# Side-chain substitutions in a nanobody designed against a Trm112p-like protein

The target is a Trm112p-like protein from Planctomycetota.

Target sequence: MSQDDLLALIQCPITQQKLVYADQTLIEEINQRIEQNDVRDQQDQRVQAPLEGGLVSADGKFLYAIRGGIPTLVADRAIALVA

Starting nanobody, numbered sequentially along the chain: DVQLVESGGGLVQAGGSLRVSCAASGRTSSINAMGWFRQAPGKEREFVAAINWYGDTTYYADSVKGRFTISRDSAKNTVYLQMNSLKPEDTAVYYCAAGKLILVSDIPGADKYDYWGQGTQVTVSS

Computed backbone of the complex, before any changes:
């Protein structure tokens, strides 16, 4: 199954918009802040593990972690971006 | 890298209006948000307002909602803060700030912004 095939099957759990893969620069910058214990999710809980990748809603507002090839598509775990 | 220059501060009577501006220059393509903070004598710097880089989503401190309006002119890389119904309590140095990766939870946090102007004084007389 290609990445395009996967993206066709999923959507943002908050907005129902399409998702795209986050670029590497965003993931690197988020991970620096995670290392500093400086990133919180929608439940105001600290994100404690680095992201291996991510999915972003089409409007750019919500980021979902990918770890071990598995996206965490749960509204409460989203990282809200200023977009 | 990124430079921020404030202007438009001054002295105004209570109930009056004032607009302050912040011009951004340099590598502005790396910024996702700009905002205003203020600091009164003897107090910590406090959040006033912020706007996303595209200028269509705004955030305000409760103390200024309904009185202050933040806006952006993308053609000039300039952010404005229109301050109406000014009170003596609004007297402060107003600082422009910008960040490369501001999350929604970061909006009121001064320590999350990467670039700062030198500030412009706003004084509201009673």
């Amino acid at each position: 199954m290609s990445q395009d095939d996967l993206l066709a099957l999923i959507q943002c759990p908050i907005t129902q918009q399409k998702l795209v893969y986050a670029d590497q620069t965003l993931i690197e910058e988020i991970n620096q802040r995670i290392e500093q214990n400086d990133v919180r999710d929608q439940q105001d809980q600290r994100v404690q593990a680095p992201l291996e990748g991510g999915l972003v809603s089409a409007d750019g507002k919500f980021l979902y972690a990918i770890r071990g090839g598995i996206p965490t598509l749960v509204a409460d775990r989203a990282i809200a971006l200023v977009a | 890298d990124v430079q921020l220059v404030e202007s438009g501060g001054g002295l105004v009577q209570a109930g009056g209006s004032l607009r302050v501006s912040c011009a951004a220059s340099g590598r502005t393509s790396s910024i996702n948000a700009m905002g205003w903070f203020r600091q009164a004598p003897g107090k910590e710097r406090e959040f006033v307002a912020a706007i996303n880089w595209y200028g269509d989503t705004t955030y305000y401190a409760d103390s200024v909602k309904g009185r202050f309006t933040i806006s952006r002119d993308s053609a000039k890389n300039t952010v404005y803060l229109q301050m109406n119904s000014l009170k003596p309590e609004d007297t402060a140095v107003y600082y422009c700030a910008a960040g490369k990766l501001i999350l929604v939870s970061d909006i009121p946090g001064a320590d999350k912004y990467d670039y700062w102007g030198q500030g412009t004084q706003v004084t509201v007389s009673s």

All structures and outcomes described here are computational predictions that have not been tested experimentally.

## 1. Asp106Tyr

Relative to the starting design, Asp106Tyr is predicted to be highly beneficial for binding. In the nanobody's CDR3, Asp106 forms a salt bridge with Arg33, a helical residue of the target. Tyrosine instead packs against target Arg33 and Asp38, and hydrogen-bonds to both the side chain and backbone of Asp38, which lies in a loop. A neutral ring with a hydroxyl may suit this mixed-charge patch better than a carboxylate.

Elsewhere, binder Ile102 gains packing against target Leu26, Glu29 and Ile30. Binder Leu101 and Asn52 lose their packing on target Leu26 and Ala83, respectively, and binder Asn32 loses its hydrogen bond to the target's Val82 backbone. This mutant becomes the current lead.

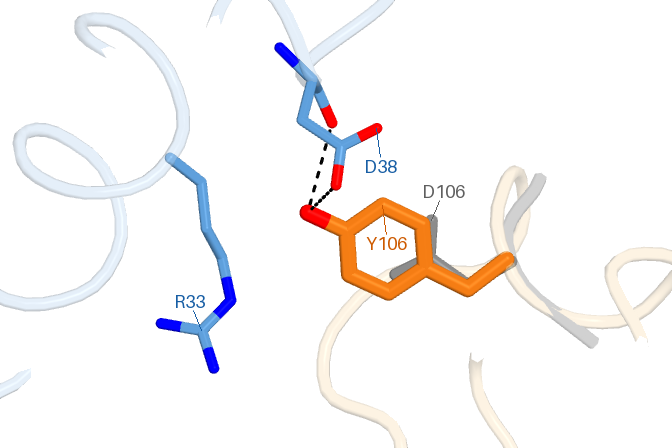
Asp106Tyr beside target Arg33 and Asp38, with the old side chain in gray, the new one in orange and target residues in blue. In every panel, a dashed line is a polar contact in that particular model; the description keeps to bonds found in a majority of the models.

## 2. Lys112Arg

With Lys112Arg, predicted binding falls sharply. Lys112, in CDR3, forms a salt bridge with target Asp38, whereas the mutant cannot be placed reliably on the target. Since the charge is conserved, the size or shape of the guanidinium group may be responsible. The current lead retains lysine.

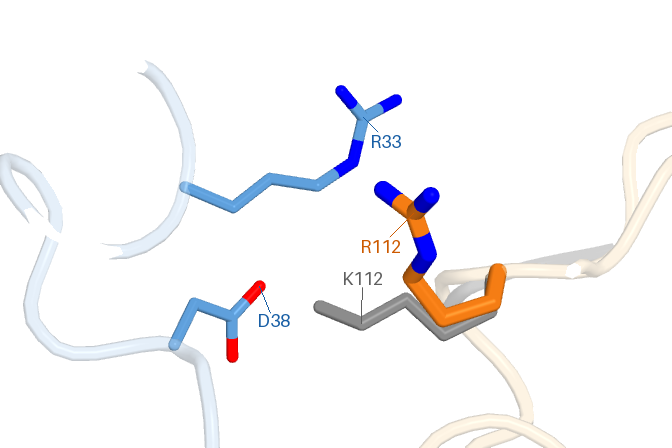
Lys112Arg superposed on the earlier design's pose, with target Arg33 and Asp38.

## 3. Val104Phe

Here Val104Phe greatly lowers predicted binding and is discarded. Val104, in CDR3, makes a backbone-to-backbone hydrogen bond with target Ala80 and packs against the loop residues Ala80, Leu81 and Val82. Phenylalanine yields no dependable model of the complex. The close approach of the two main chains probably favors a compact side chain.

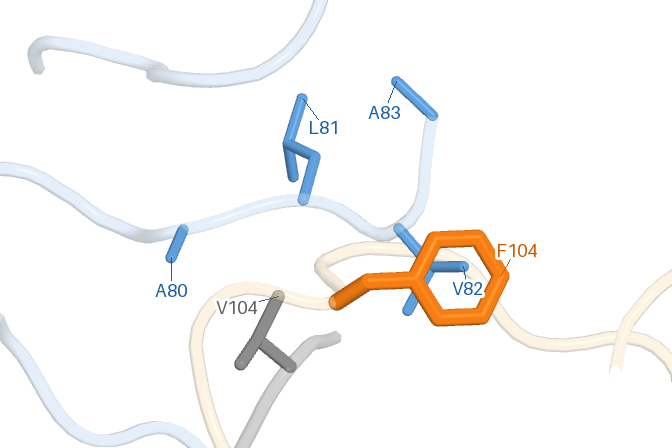
Val104Phe superposed on the earlier design's pose, with target Ala80, Leu81, Val82 and Ala83.

## 4. Ser105Pro

Ser105Pro is expected to be strongly detrimental relative to the current lead and is not kept. Ser105 only grazes target Arg40, yet the mutant has no well-defined binding mode. Proline restricts the backbone and removes an amide hydrogen, which may distort CDR3 between the contact residues Val104 and Tyr106.

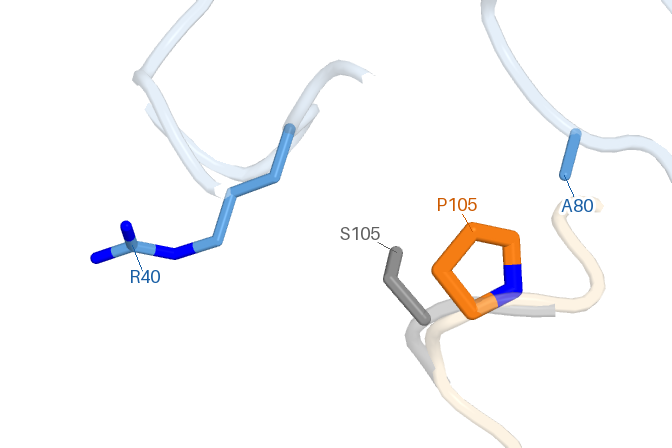
Ser105Pro superposed on the earlier design's pose, with target Arg40 and Ala80.

## 5. Thr57Ser+Val104Leu

For Thr57Ser+Val104Leu, computed binding goes down, and the current lead stands. In CDR2, Thr57 brushes target Lys61, while serine makes no persistent contact. Leu104 keeps the backbone bond and packing with target Ala80 but loses Leu81 and Val82.

Binder Asn52 and Tyr54 gain packing on target Val82, and Tyr54 also on Ala83. However, Asn52 loses its hydrogen bond to the Ala83 backbone, and binder Ile102 leaves target Leu26 and Ile30. This mutant alone cannot separate the two substitutions.

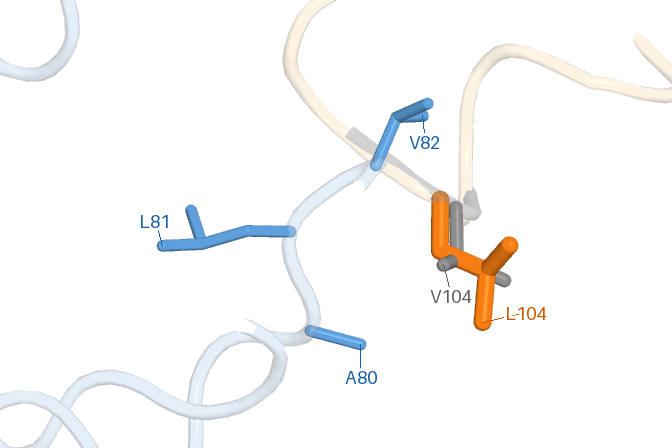
Val104Leu beside target Ala80, Leu81 and Val82.

## 6. Tyr106Lys+Lys112Asn

Here Tyr106Lys+Lys112Asn reduces predicted binding severely and is rejected. The pair replaces both the tyrosine that hydrogen-bonds to target Asp38 and the lysine that forms a salt bridge with it, and no reliable complex emerges. A positive charge at 106 apparently cannot compensate, although either substitution could dominate the loss.

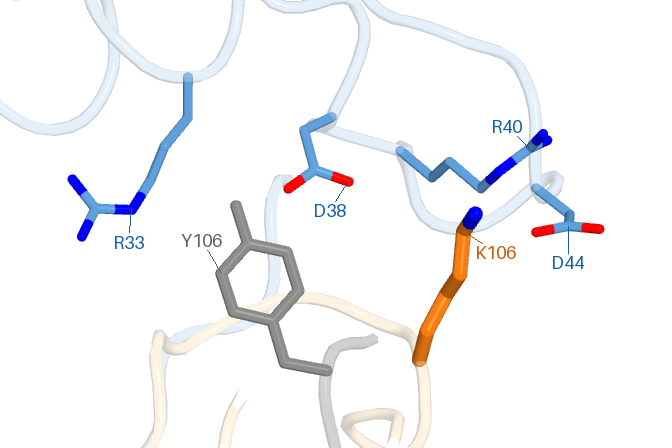
Tyr106Lys superposed on the earlier design's pose, with target Arg33, Asp38, Arg40 and Asp44.

## 7. Leu101Ile

Leu101Ile is predicted to bind less well than the current lead, so leucine stays. Leu101, in CDR3, makes only marginal contact with target Val82. Isoleucine packs against that residue, but binder Ile102 loses its packing on target Leu26 and Ile30. The altered side-chain shape may displace its neighbor, outweighing the local gain.

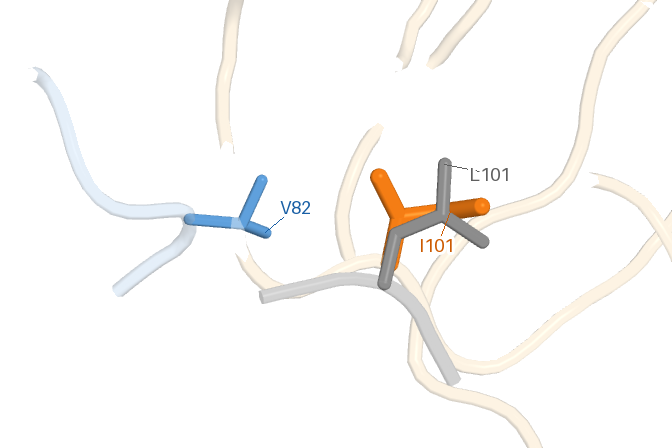
Leu101Ile beside target Val82.

## 8. Ile102Leu

With Ile102Leu, predicted binding goes up. In CDR3, Ile102 packs against the target's helical residues Leu26, Glu29, Ile30 and Arg33, and its backbone hydrogen-bonds to that of target Val82. Leucine preserves this bond but packs only against Glu29 and Ile30. The reduced packing does not explain the gain, though leucine may fit with less strain. This mutant becomes the current lead.

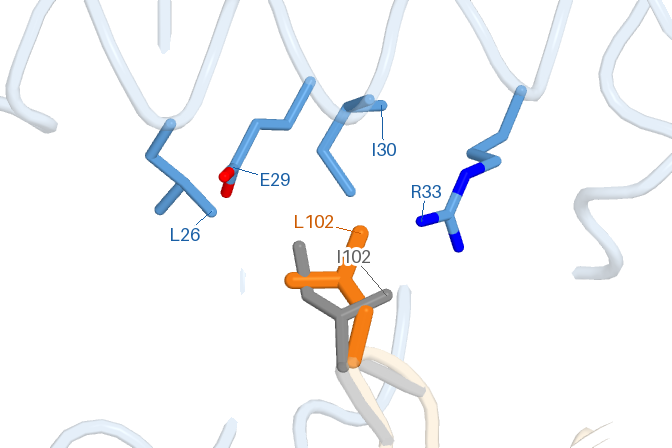
Ile102Leu beside target Leu26, Glu29, Ile30 and Arg33.

## 9. Lys112Arg with Leu102 present

Here Lys112Arg markedly lowers predicted binding and is not adopted. Arginine preserves the salt bridge with target Asp38 but brings its positive charge close to target Arg33, suggesting repulsion. Binder Tyr106 gains packing on Arg33 while losing its hydrogen bonds to Asp38. In CDR2, Tyr54 gains packing on target Val82 and Ala83, and Asn52 loses its bond to the Ala83 backbone.

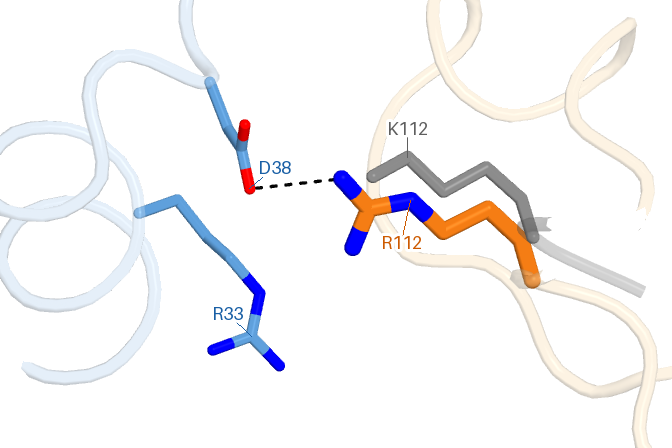
Lys112Arg beside target Arg33 and Asp38.

## 10. Leu103Ile+Tyr106Phe

Relative to the current lead, Leu103Ile+Tyr106Phe is predicted to be very unfavorable and is set aside. Leu103, in CDR3, packs against target Val39, and isoleucine adds Ile30 and Ile79. Phe106 packs against target Arg33 and Asp38 but, lacking a hydroxyl, loses tyrosine's hydrogen bonds to Asp38. Binder Asn52 and Thr57 also lose hydrogen bonds, to target Ala83 and Lys61 respectively. The missing hydroxyl is a plausible cause, but neither substitution is tested alone.

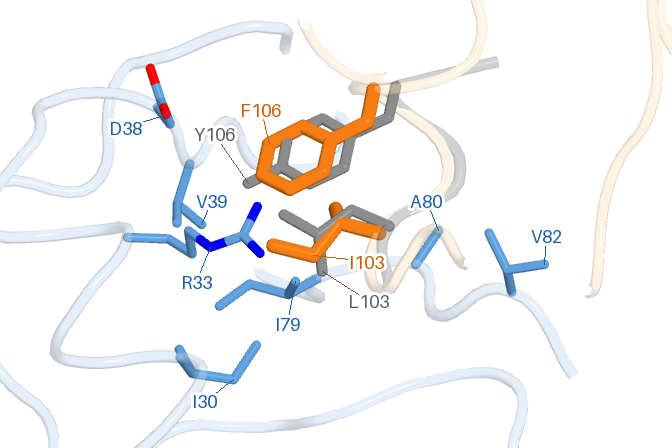
Leu103Ile+Tyr106Phe among target Ile30, Arg33, Asp38, Val39, Ile79, Ala80 and Val82.

## 11. Val104Tyr

For Val104Tyr, expected binding drops steeply, and valine is retained. In place of valine's backbone bond to target Ala80 and its packing along Ala80 to Val82, the mutant has no trustworthy bound arrangement. As with phenylalanine, the ring is probably too bulky.

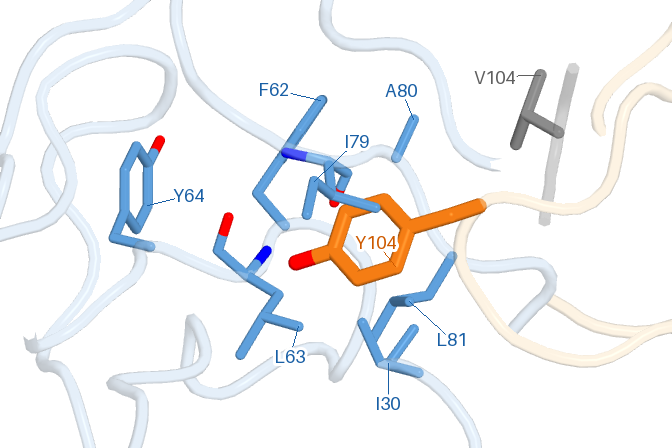
Val104Tyr superposed on the earlier design's pose, with target Ile30, Phe62, Leu63, Tyr64, Ile79, Ala80 and Leu81.

## 12. Leu101Phe

Here Leu101Phe weakens predicted binding considerably and is dropped. Like leucine, phenylalanine only skims target Val82. Binder Leu103 and Tyr106 gain packing on target Arg33, but Tyr106 loses its hydrogen bond to the Asp38 backbone. As with isoleucine, the effect may be transmitted through CDR3, although these modest changes hardly explain its size.

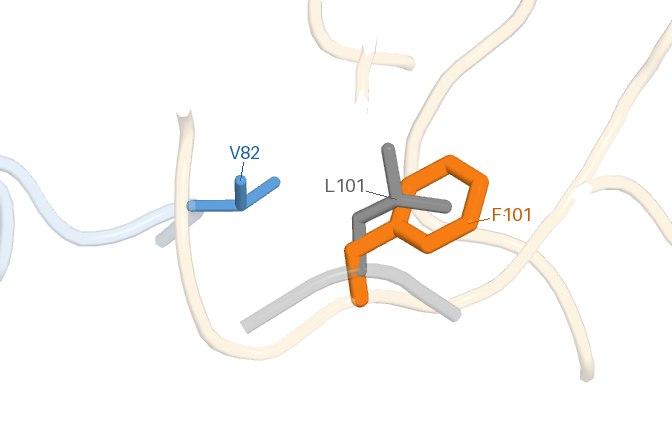
Leu101Phe beside target Val82.

## 13. Asn52Val+Tyr106Ser

Asn52Val+Tyr106Ser is expected to bind far less well than the current lead and is not carried forward. Asn52 hydrogen-bonds to the backbone of target Ala83, while Tyr106 packs against and hydrogen-bonds to target Asp38. The mutant gives no convincing complex. Valine has no polar side-chain group, and serine is probably too short to replace tyrosine, but their contributions cannot be separated.

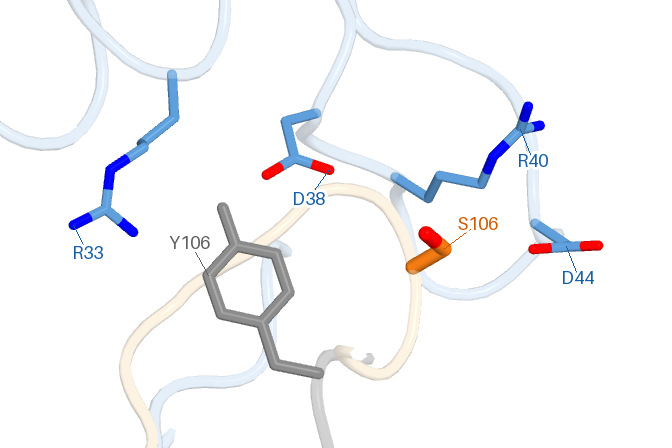
Tyr106Ser superposed on the earlier design's pose, with target Arg33, Asp38, Arg40 and Asp44.

## 14. Pro108Gly+Gly109Arg

With Pro108Gly+Gly109Arg, computed binding rises. Neither original CDR3 residue contacts the target consistently, nor does Gly108, but Arg109 forms a salt bridge with target Asp38. Binder Asn52 and Tyr54 gain packing on target Val82, and Tyr54 also on Ala83, while the hydrogen bonds from binder Asn52 to target Ala83 and binder Thr57 to target Lys61 disappear.

The salt bridge may contribute, and glycine may give the loop freedom to form it, but neither substitution can be credited individually. Both enter the current lead.

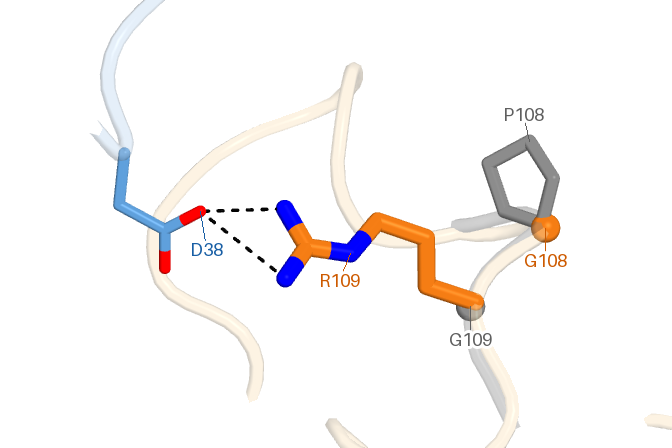
Pro108Gly+Gly109Arg beside target Asp38.

## 15. Lys112Arg with Gly108 and Arg109 present

Here Lys112Arg lowers predicted binding, and lysine is kept. Arginine again maintains the salt bridge to target Asp38 while approaching target Arg33. With other contacts unchanged, repulsion between like charges is a reasonable explanation, consistent with both earlier results for this substitution.

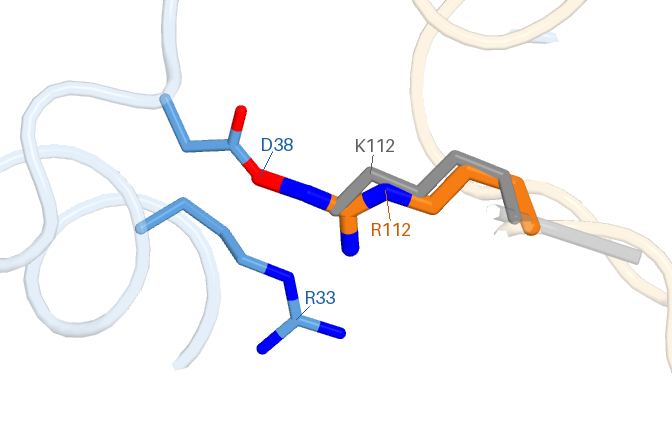
Lys112Arg beside target Arg33 and Asp38.

## 16. Val104Leu

Relative to the current lead, Val104Leu is predicted to be detrimental and is not retained. Leucine preserves the backbone bond and packing with target Ala80 but loses valine's packing on target Val82. Tested alone, it supports the inference that a short, branched side chain best fits this loop.

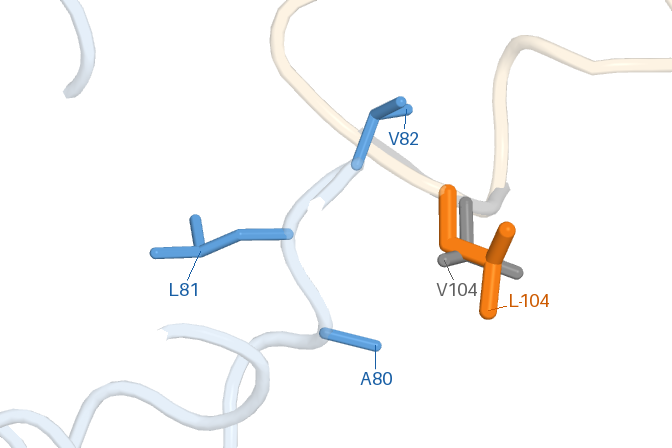
Val104Leu beside target Ala80, Leu81 and Val82.

## Final design and requirements of the target

The best design is mutant 14, which carries Ile102Leu+Asp106Tyr+Pro108Gly+Gly109Arg. It is predicted to bind far better than the starting nanobody, and its interface is modelled with confidence.

Final sequence: DVQLVESGGGLVQAGGSLRVSCAASGRTSSINAMGWFRQAPGKEREFVAAINWYGDTTYYADSVKGRFTISRDSAKNTVYLQMNSLKPEDTAVYYCAAGKLLLVSYIGRADKYDYWGQGTQVTVSS

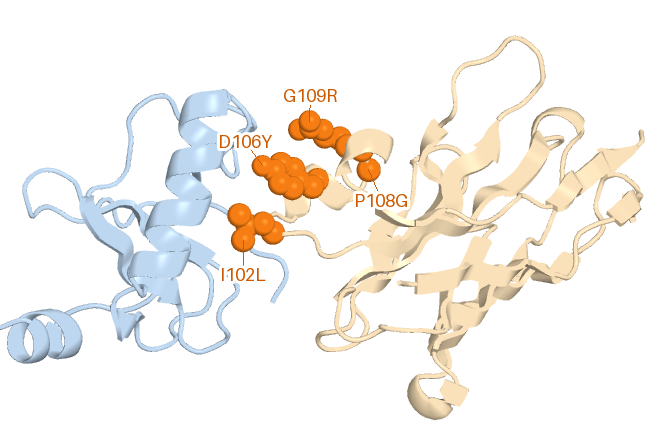
The final complex, with the target in pale blue, the nanobody in pale orange and side chains that differ from the start as orange spheres.

The predictions favor a CDR3 whose backbone pairs with the target's C-terminal loop, joining binder position 102 to target Val82 and position 104 to target Ala80. Aliphatic side chains support this pairing: leucine at 102 against target Glu29 and Ile30, leucine at 103 against Val39, and compact valine at 104 against Ala80 and Val82. From CDR2, Asn52 and Tyr54 add packing at the target's C-terminus.

Target Asp38 is the polar focus. The favored arrangement surrounds it with a hydrogen-bonding tyrosine at binder position 106 and salt bridges from Lys112 and Arg109, the latter assessed only together with Gly108.

The predictions disfavor leucine or aromatic residues at 104, proline at 105, isoleucine or phenylalanine at 101, and arginine at 112, where it approaches target Arg33. Every mutant that replaces Tyr106 also fares much worse, although each carries another substitution.